# Fitting an antibody Fv to CheW

The site on the chemotaxis protein CheW from Chloroflexota poses a problem of mixed chemistry. Isoleucines and valines lie among charged side chains and polar backbone groups. A binder has to cover the nonpolar surface while compensating any polar group that it cuts off from water.

Target sequence: MERQVVVFELANEQYGVDISTVEGIIKLQTITRMPQAPAYVEGVTNLRGNVVPVIDLRTRFDLPKVEPTHDTRIVVAYMDHSKVGMVVDAVSQVLVVPEDAIEPPPPMVTTINSAFITGIAKLQNQLVILLDLGEVLSIQERKELQAIA

Starting Fv: VH: DVQLQESGPSLVKPSQTLSLTCSVTGDDVESFPASWIRKFPGNRLEYMGYVFPEDDTLYNPSLKSRISITRDTSKNQYYLDLNSVTTEDTATYYCANYMLTYWGQGTLVTVSA VL: DIVLTQSPATLSVTPGNSVSLSCRASQSVSKKLHWYQQKSHESPRLLIKFADQLESGIPSRFSGSGSGTDFTLSINSVETEDFGMYFCQQLLSSPRTFGGGTKLEIK

Co-folded model of the target and the binder:
């Protein structure tokens, strides 16, 4: 059995999410800031006539903020029951990963709950940190996001 | 609104290549992954494959040696090529986005000598 | 390939009554299952995403439930515009697969 993941970059690390949760990948576009939005929420954007909340994964993962580049992308995906946009540094590829190339996450010090890391994919010269998008936000944070949408 | 429209021949001879075009309006082909699906006589649906940004593709293994899905971002179009067709390839062909929320109207292609 | 078995193949119902349609997967697909409606001479229309999430613009009389291998689409108080074909579709494993469909028809 093989898994398909969309690989994106944050702070020079490669992350992967299950392709079945990804609706699309768009270039950075105008994001309308929302008053009183949580810090991890960049704002909202208009996607094909729908208001979609946009989160900043660097802020969510307590990583330093950077200026957008021409490589900056918004990954539009389902995070639990909500459609959200996620600002990432770049999207590099869609990767087919054999299950036997996936190892349990090593013990590591993180600033974020490691429950959202489901494994490490090792493919030749690549290490990809696999994420469960349903676990990236807490129950309270998901409620806040749903209120915006 | 997003609109998808299939075009191409309605009749193809066995052993030839079936070539279809999907024209997209209301969305950007460069950013929007697309799929091809077909419906056989008798209402059986088959997912044929997709093309994702950066021209990453995945094809149904039953079609892998015969299928090609490509795109042209300057024309905002997706394409399906199916080689070496037989009468068993007679079906209505749909293009759709990857999540299958937007579908074209479908185009019936008959493969007959 | 993951096989999706839909039952019954045909369901005759008087408008106003409620129905349930079954989709059973040959192996677990978790909640990665969608439901579609296709009326005569139309393209498929998405009704339910991820087993139980109602698609925007779909009437609230439609609902979905299930996880793993056993899934149900429910229509509360069937209306005349609801007659047609219903398909389930899994998106856990490649290739994506569809069920054989249930035809909902007027009794």

All structures and binding outcomes described here are inferred by computation, and none is measured. The prefixes H: and L: mark the binder's heavy and light chains, and residues without a prefix belong to CheW. Numbering is sequential along each chain and follows no antibody scheme. Each variant is built on the best design so far, called the template, and compared with it.

## 1. H:S31L/H:F32Y

What happens when neighboring CDR-H1 residues become leucine and tyrosine?

Prediction: The pair is disfavored by the calculation, and the starting design remains the template.

In the template, H:S31 forms a backbone-to-backbone hydrogen bond with I25 and rests against I26, while H:F32 contacts R48. The variant cannot be placed reliably on CheW, so its contacts are unknown. Leucine may crowd the close approach of the two backbones, but this variant does not separate the substitutions.

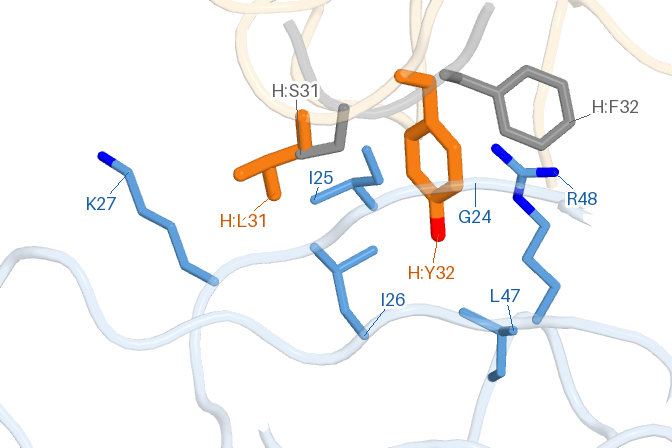
H:S31L/H:F32Y, with old side chains in gray, new ones in orange and target residues, including I25, I26 and R48, in blue. These views use one predicted model apiece and draw its polar contacts as dashes; the text follows the consensus of the predictions, so the two can differ.

## 2. H:D28S/H:Y98H

How does the Fv fare with serine for a CDR-H1 aspartate and histidine for a CDR-H3 tyrosine?

Prediction: The modelled interaction gets much stronger, and both substitutions enter the template.

H:Y98 lies against I19. Histidine keeps that contact and adds a hydrogen bond to the I19 backbone, so its compact polar ring plausibly satisfies a group that tyrosine leaves unpaired. Neither residue at H:28 makes a steady target contact, although removing the charge could contribute indirectly. The gain comes despite the loss of the salt bridge between L:K32 and D18.

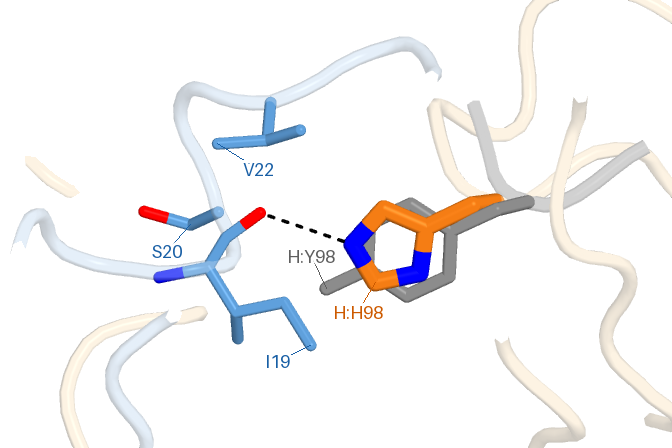
H:Y98H beside target residues I19, S20 and V22.

## 3. H:E54T

What follows from exchanging a CDR-H2 glutamate for threonine?

Prediction: This substitution is predicted to be advantageous and is carried forward.

The glutamate has no lasting partner on CheW, whereas threonine sits against Q93 in a target strand. A short, branched side chain may settle there more readily than a flexible, strongly hydrated one. Elsewhere, H:V2 gains contact with R48 and H:F52 loses contact with V22.

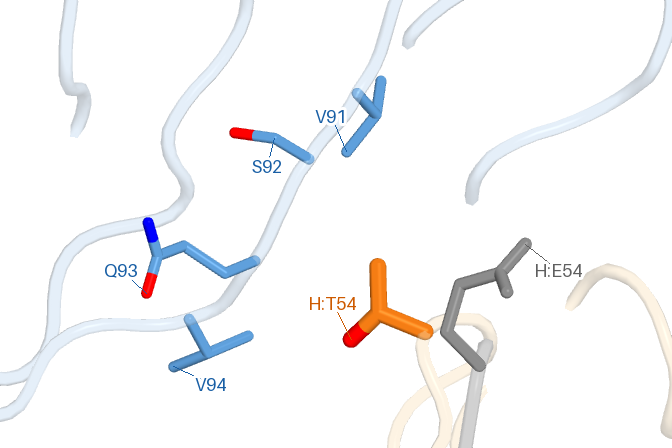
H:E54T alongside the target strand from V91 to V94.

## 4. L:S94A

Does it matter whether this CDR-L3 side chain carries a hydroxyl?

Prediction: Alanine is predicted to be tolerated, with no clear gain, so the template keeps serine.

Both residues touch Q4. In this template, a small side chain appears sufficient for that contact, with or without the hydroxyl.

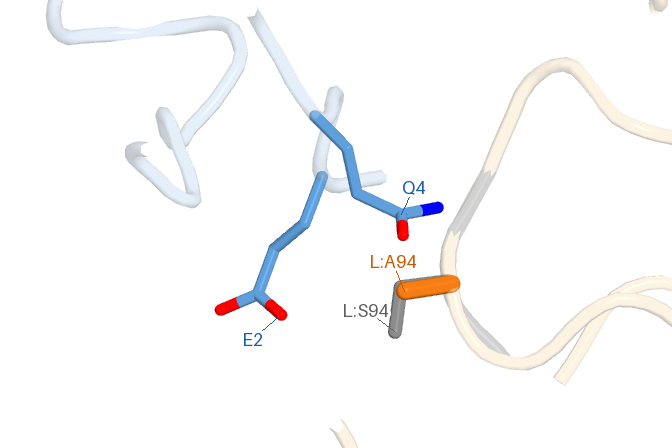
L:S94A with target residues E2 and Q4.

## 5. H:F32Y

What does the CDR-H1 tyrosine from variant 1 do on its own?

Prediction: It comes out level in the calculation and is not adopted.

Either ring covers E23, G24, I26 and R48. The salt bridge from L:K32 to D18 returns and L:L92 meets M1, without a net benefit. This points to H:S31L as the likelier cause of the setback in variant 1, though the template has changed since then.

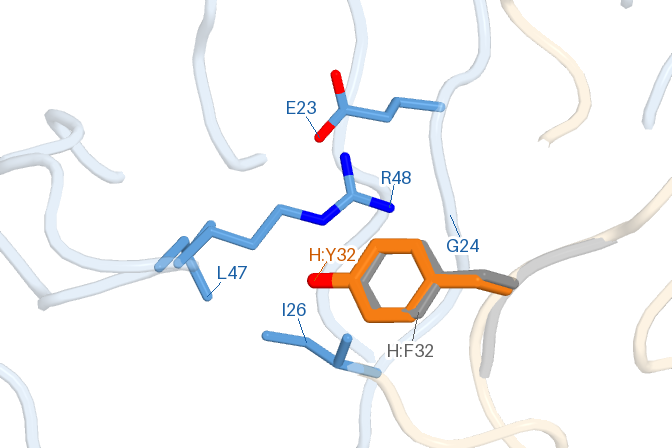
H:F32Y among target residues E23, G24, I26, L47 and R48.

## 6. H:L58W/L:R96W

How does the interface respond to a new tryptophan in both CDR-H2 and CDR-L3?

Prediction: The variant comes out ahead in the prediction and becomes the template.

At H:58, tryptophan takes over leucine's contact with Q4. At L:96, an arginine that only grazes S20 gives way to a ring lying against I19. The salt bridge between L:K32 and D18 also re-forms. Covering an isoleucine with a broad, largely nonpolar ring is a reasonable source of the gain, but the credit belongs to the pair.

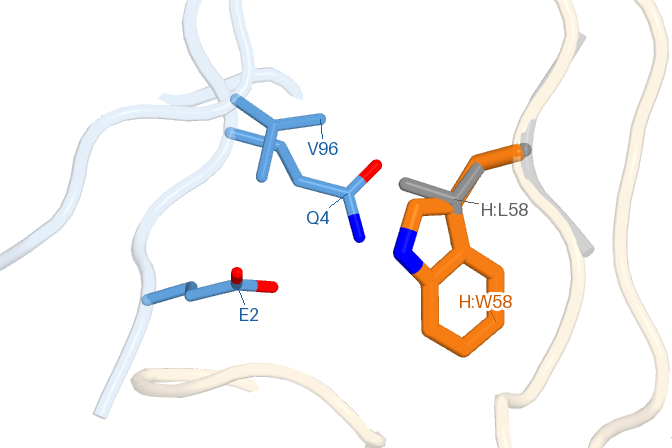
H:L58W near target residues E2, Q4 and V96.

## 7. H:P33G/L:L92Y

What is the effect of glycine for a CDR-H1 proline, together with tyrosine for a CDR-L3 leucine?

Prediction: The modelled interaction is essentially unchanged, and neither substitution is kept.

H:P33 only brushes E23 and G24, and glycine makes no steady contact. At L:92, faint contacts with E2 and R3 are replaced by packing against M1. H:F52 reaches V22, but H:S31 loses its side-chain hydrogen bond to the I25 backbone and H:F32 loses I26. A looser CDR-H1 may offset the new contacts, or all these changes may be minor.

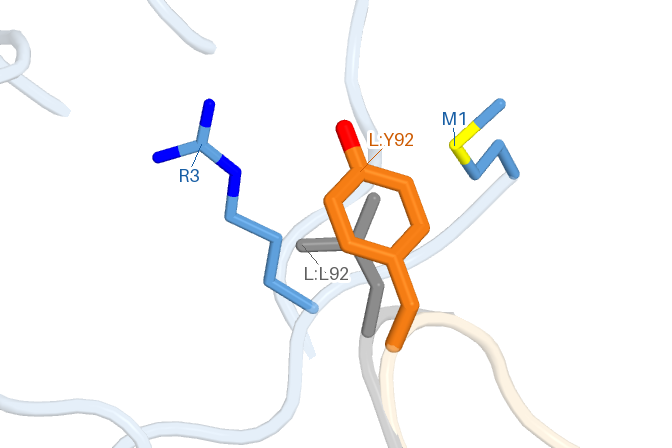
L:L92Y with target residues M1 and R3.

## 8. L:Q27F/L:S93P

What do phenylalanine in CDR-L1 and proline in CDR-L3 do near the target's amino terminus?

Prediction: The calculation has no clear preference, so the template stands.

Both positions contact M1 before and after substitution. Proline, which has neither a hydroxyl nor an amide hydrogen, gives up the hydrogen bond from L:S93 to the E2 backbone. That bond may be worth little, or the new rings may compensate for it.

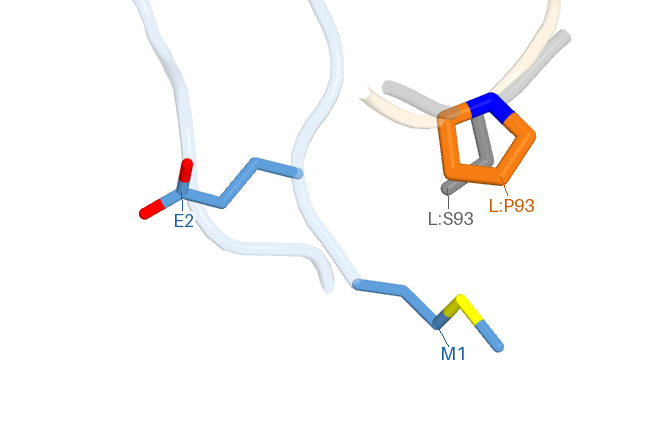
L:S93P next to target residues M1 and E2.

## 9. H:H98L/L:S94K

What happens with leucine in place of the CDR-H3 histidine and lysine in place of a CDR-L3 serine?

Prediction: The combination is predicted to be severely damaging and is discarded.

Leucine still touches I19, but its side chain cannot hydrogen-bond to the backbone there. In the current template, L:S94 bonds to Q4 and pairs its backbone with that of E2. Lysine keeps the Q4 bond and packs against that residue, but loses the E2 pairing.

The disturbance extends to CDR-H1, where H:S31 loses a bond to I25 and H:F32 loses E23 and G24, although H:M99 gains S20. An unsatisfied I19 backbone group would fit both this result and variant 2, but lysine may share the blame.

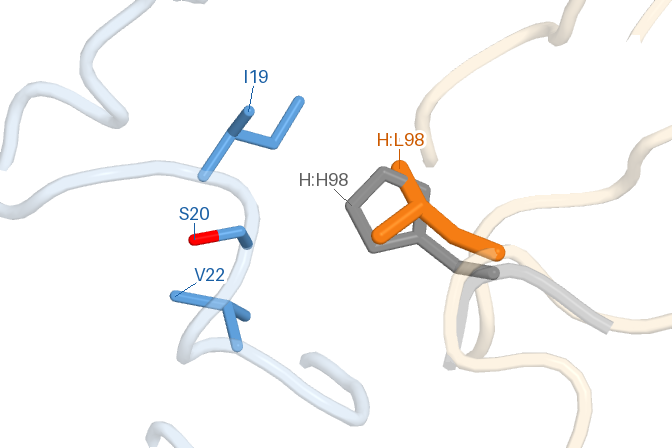
H:H98L facing target residues I19, S20 and V22.

## 10. H:D56S/L:W96G

How do serine for a CDR-H2 aspartate and glycine for the CDR-L3 tryptophan compare with the template?

Prediction: The modelled interaction gets weaker, and the template is retained.

Serine preserves the aspartate's packing and backbone hydrogen bond at V94, but not its contact with Q93. Glycine removes the ring that covers I19. H:T54 gains S92, while H:P53 parts from I25, L:Q27 parts from M1, and L:S93 loses its bond to E2. Reduced coverage of I19 is a plausible cost, consistent with variant 6, but it is not isolated here.

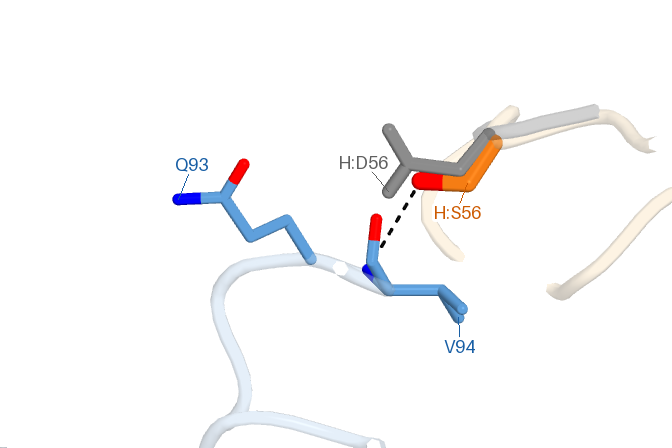
H:D56S beside target residues Q93 and V94.

## 11. L:L92Y

What does the CDR-L3 tyrosine from variant 7 contribute alone?

Prediction: It is neither favored nor disfavored by the calculation, and leucine stays.

Leucine is at the limit of contact with E2 and R3, whereas tyrosine lies against R3. Its partner in variant 7 is M1, which suggests that the ring has no single preferred seat. An added contact need not improve predicted binding.

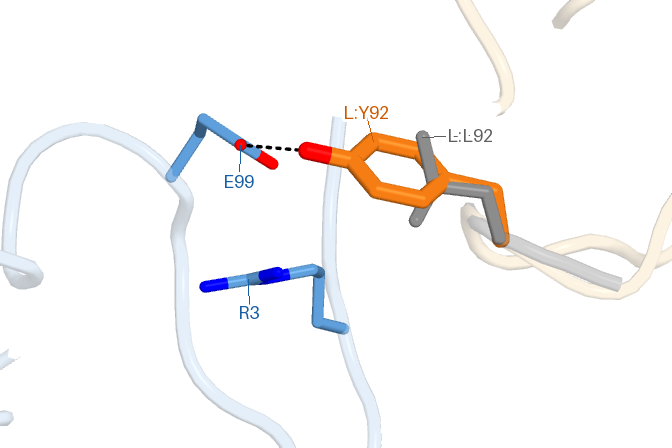
L:L92Y with target residues R3 and E99.

## 12. H:D56T/L:S94G

What results from threonine at the CDR-H2 aspartate and glycine at the CDR-L3 serine?

Prediction: This pair comes out behind in the prediction and is not carried forward.

Threonine still touches V94 but loses both the bond to its backbone and the contact with Q93. Glycine leaves only glancing contacts with E2 and Q4, where serine makes hydrogen bonds. Either loss could explain the outcome. Branching may position threonine's hydroxyl poorly, and glycine's flexibility may loosen the backbone pairing.

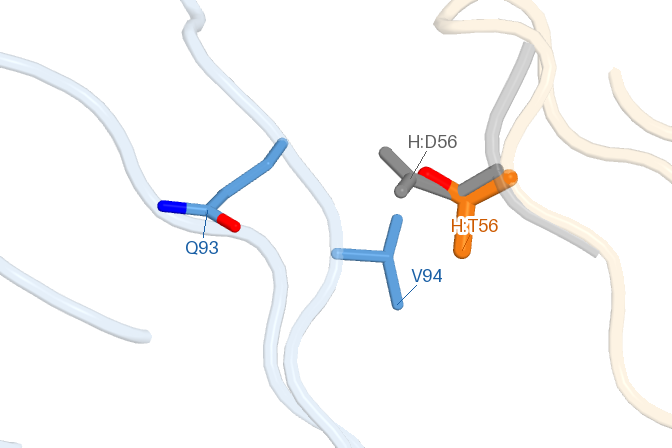
H:D56T beside target residues Q93 and V94.

## 13. L:D52S

Does replacing a CDR-L2 aspartate with neutral serine change the picture?

Prediction: Serine is predicted to be tolerated without advantage, leaving the template as it is.

The aspartate only skims the target's H81, and serine has no steady partner. L:Q27 also loses contact with M1. Neither peripheral contact appears to carry much weight.

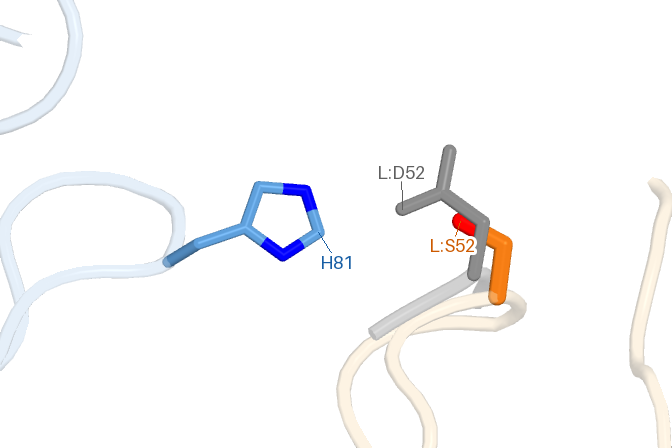
L:D52S near target residue H81.

## 14. H:H98N

How does asparagine compare with histidine in CDR-H3?

Prediction: The two finish about even in the calculation, and histidine is retained.

Asparagine gives up packing against I19 but hydrogen-bonds to the backbones of I19 and V22. In addition, L:S94 gains a bond to E2 and L:W96 reaches Q4. Histidine and asparagine share a backbone bond that tyrosine and leucine do not make here, which supports the inference that a well-placed polar group matters more than a ring.

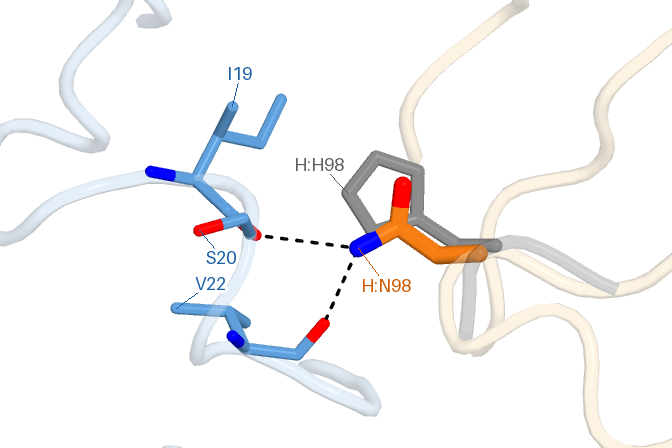
H:H98N with target residues I19, S20 and V22.

## 15. H:W58Y

What changes when the CDR-H2 tryptophan becomes tyrosine?

Prediction: The modelled interaction holds about steady, so tryptophan remains.

Both rings rest against Q4. L:W96 gains contact with S20, and the salt bridge between L:K32 and D18 disappears. The smaller aromatic side chain seems adequate at this position.

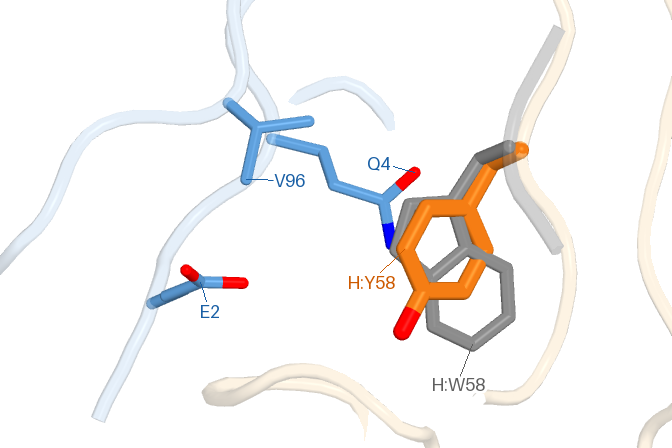
H:W58Y near target residues E2, Q4 and V96.

## The resulting design

The best design overall is variant 6, which carries H:D28S/H:E54T/H:L58W/H:Y98H/L:R96W. It comes out far ahead of the starting Fv in the prediction, and its interface is modelled with confidence.

Final Fv: VH: DVQLQESGPSLVKPSQTLSLTCSVTGDSVESFPASWIRKFPGNRLEYMGYVFPTDDTWYNPSLKSRISITRDTSKNQYYLDLNSVTTEDTATYYCANHMLTYWGQGTLVTVSA VL: DIVLTQSPATLSVTPGNSVSLSCRASQSVSKKLHWYQQKSHESPRLLIKFADQLESGIPSRFSGSGSGTDFTLSINSVETEDFGMYFCQQLLSSPWTFGGGTKLEIK

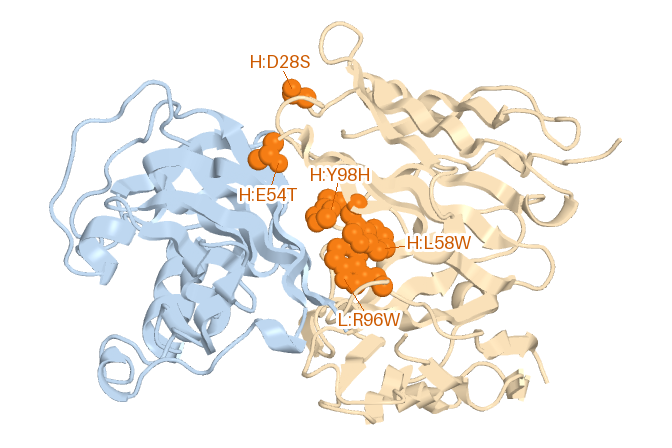
The whole final complex, with CheW in pale blue, the Fv in pale orange and side chains that differ from the start as orange spheres.

## What CheW wants from a binder

The predictions favor a binder that covers nonpolar side chains while hydrogen-bonding to the backbone beside them. Around I19, this means a compact polar residue at H:98, either histidine or asparagine, with aromatic cover from H:Y50, H:F52 and L:W96. The support for that tryptophan comes only from paired substitutions.

Along Q93 and V94, threonine is favored over glutamate at H:54, and aspartate at H:56 supplies both packing and a backbone bond. Near I25 and I26, the favored designs keep a small H:S31 for backbone pairing and accept phenylalanine or tyrosine at H:32. Q4 accommodates tryptophan or tyrosine at H:58. Serine at L:94 bonds to E2 and Q4, although alanine is tolerated in an earlier template.

The final model also has salt bridges from H:D27 to R48 and from H:E30 to K27, whose importance is untested. The bridge to D18 comes and goes without tracking the outcome, and the substitutions tried at L:27, L:52, L:92 and L:93 bring no predicted gain.

The predictions argue against leucine or tyrosine at H:98, leucine at H:31, serine or threonine at H:56, lysine or glycine at L:94, and arginine or glycine at L:96. Each of these warnings rests on paired substitutions, so the broader pattern is the safer guide: the predictions favor keeping I19 covered and the target's backbone groups paired.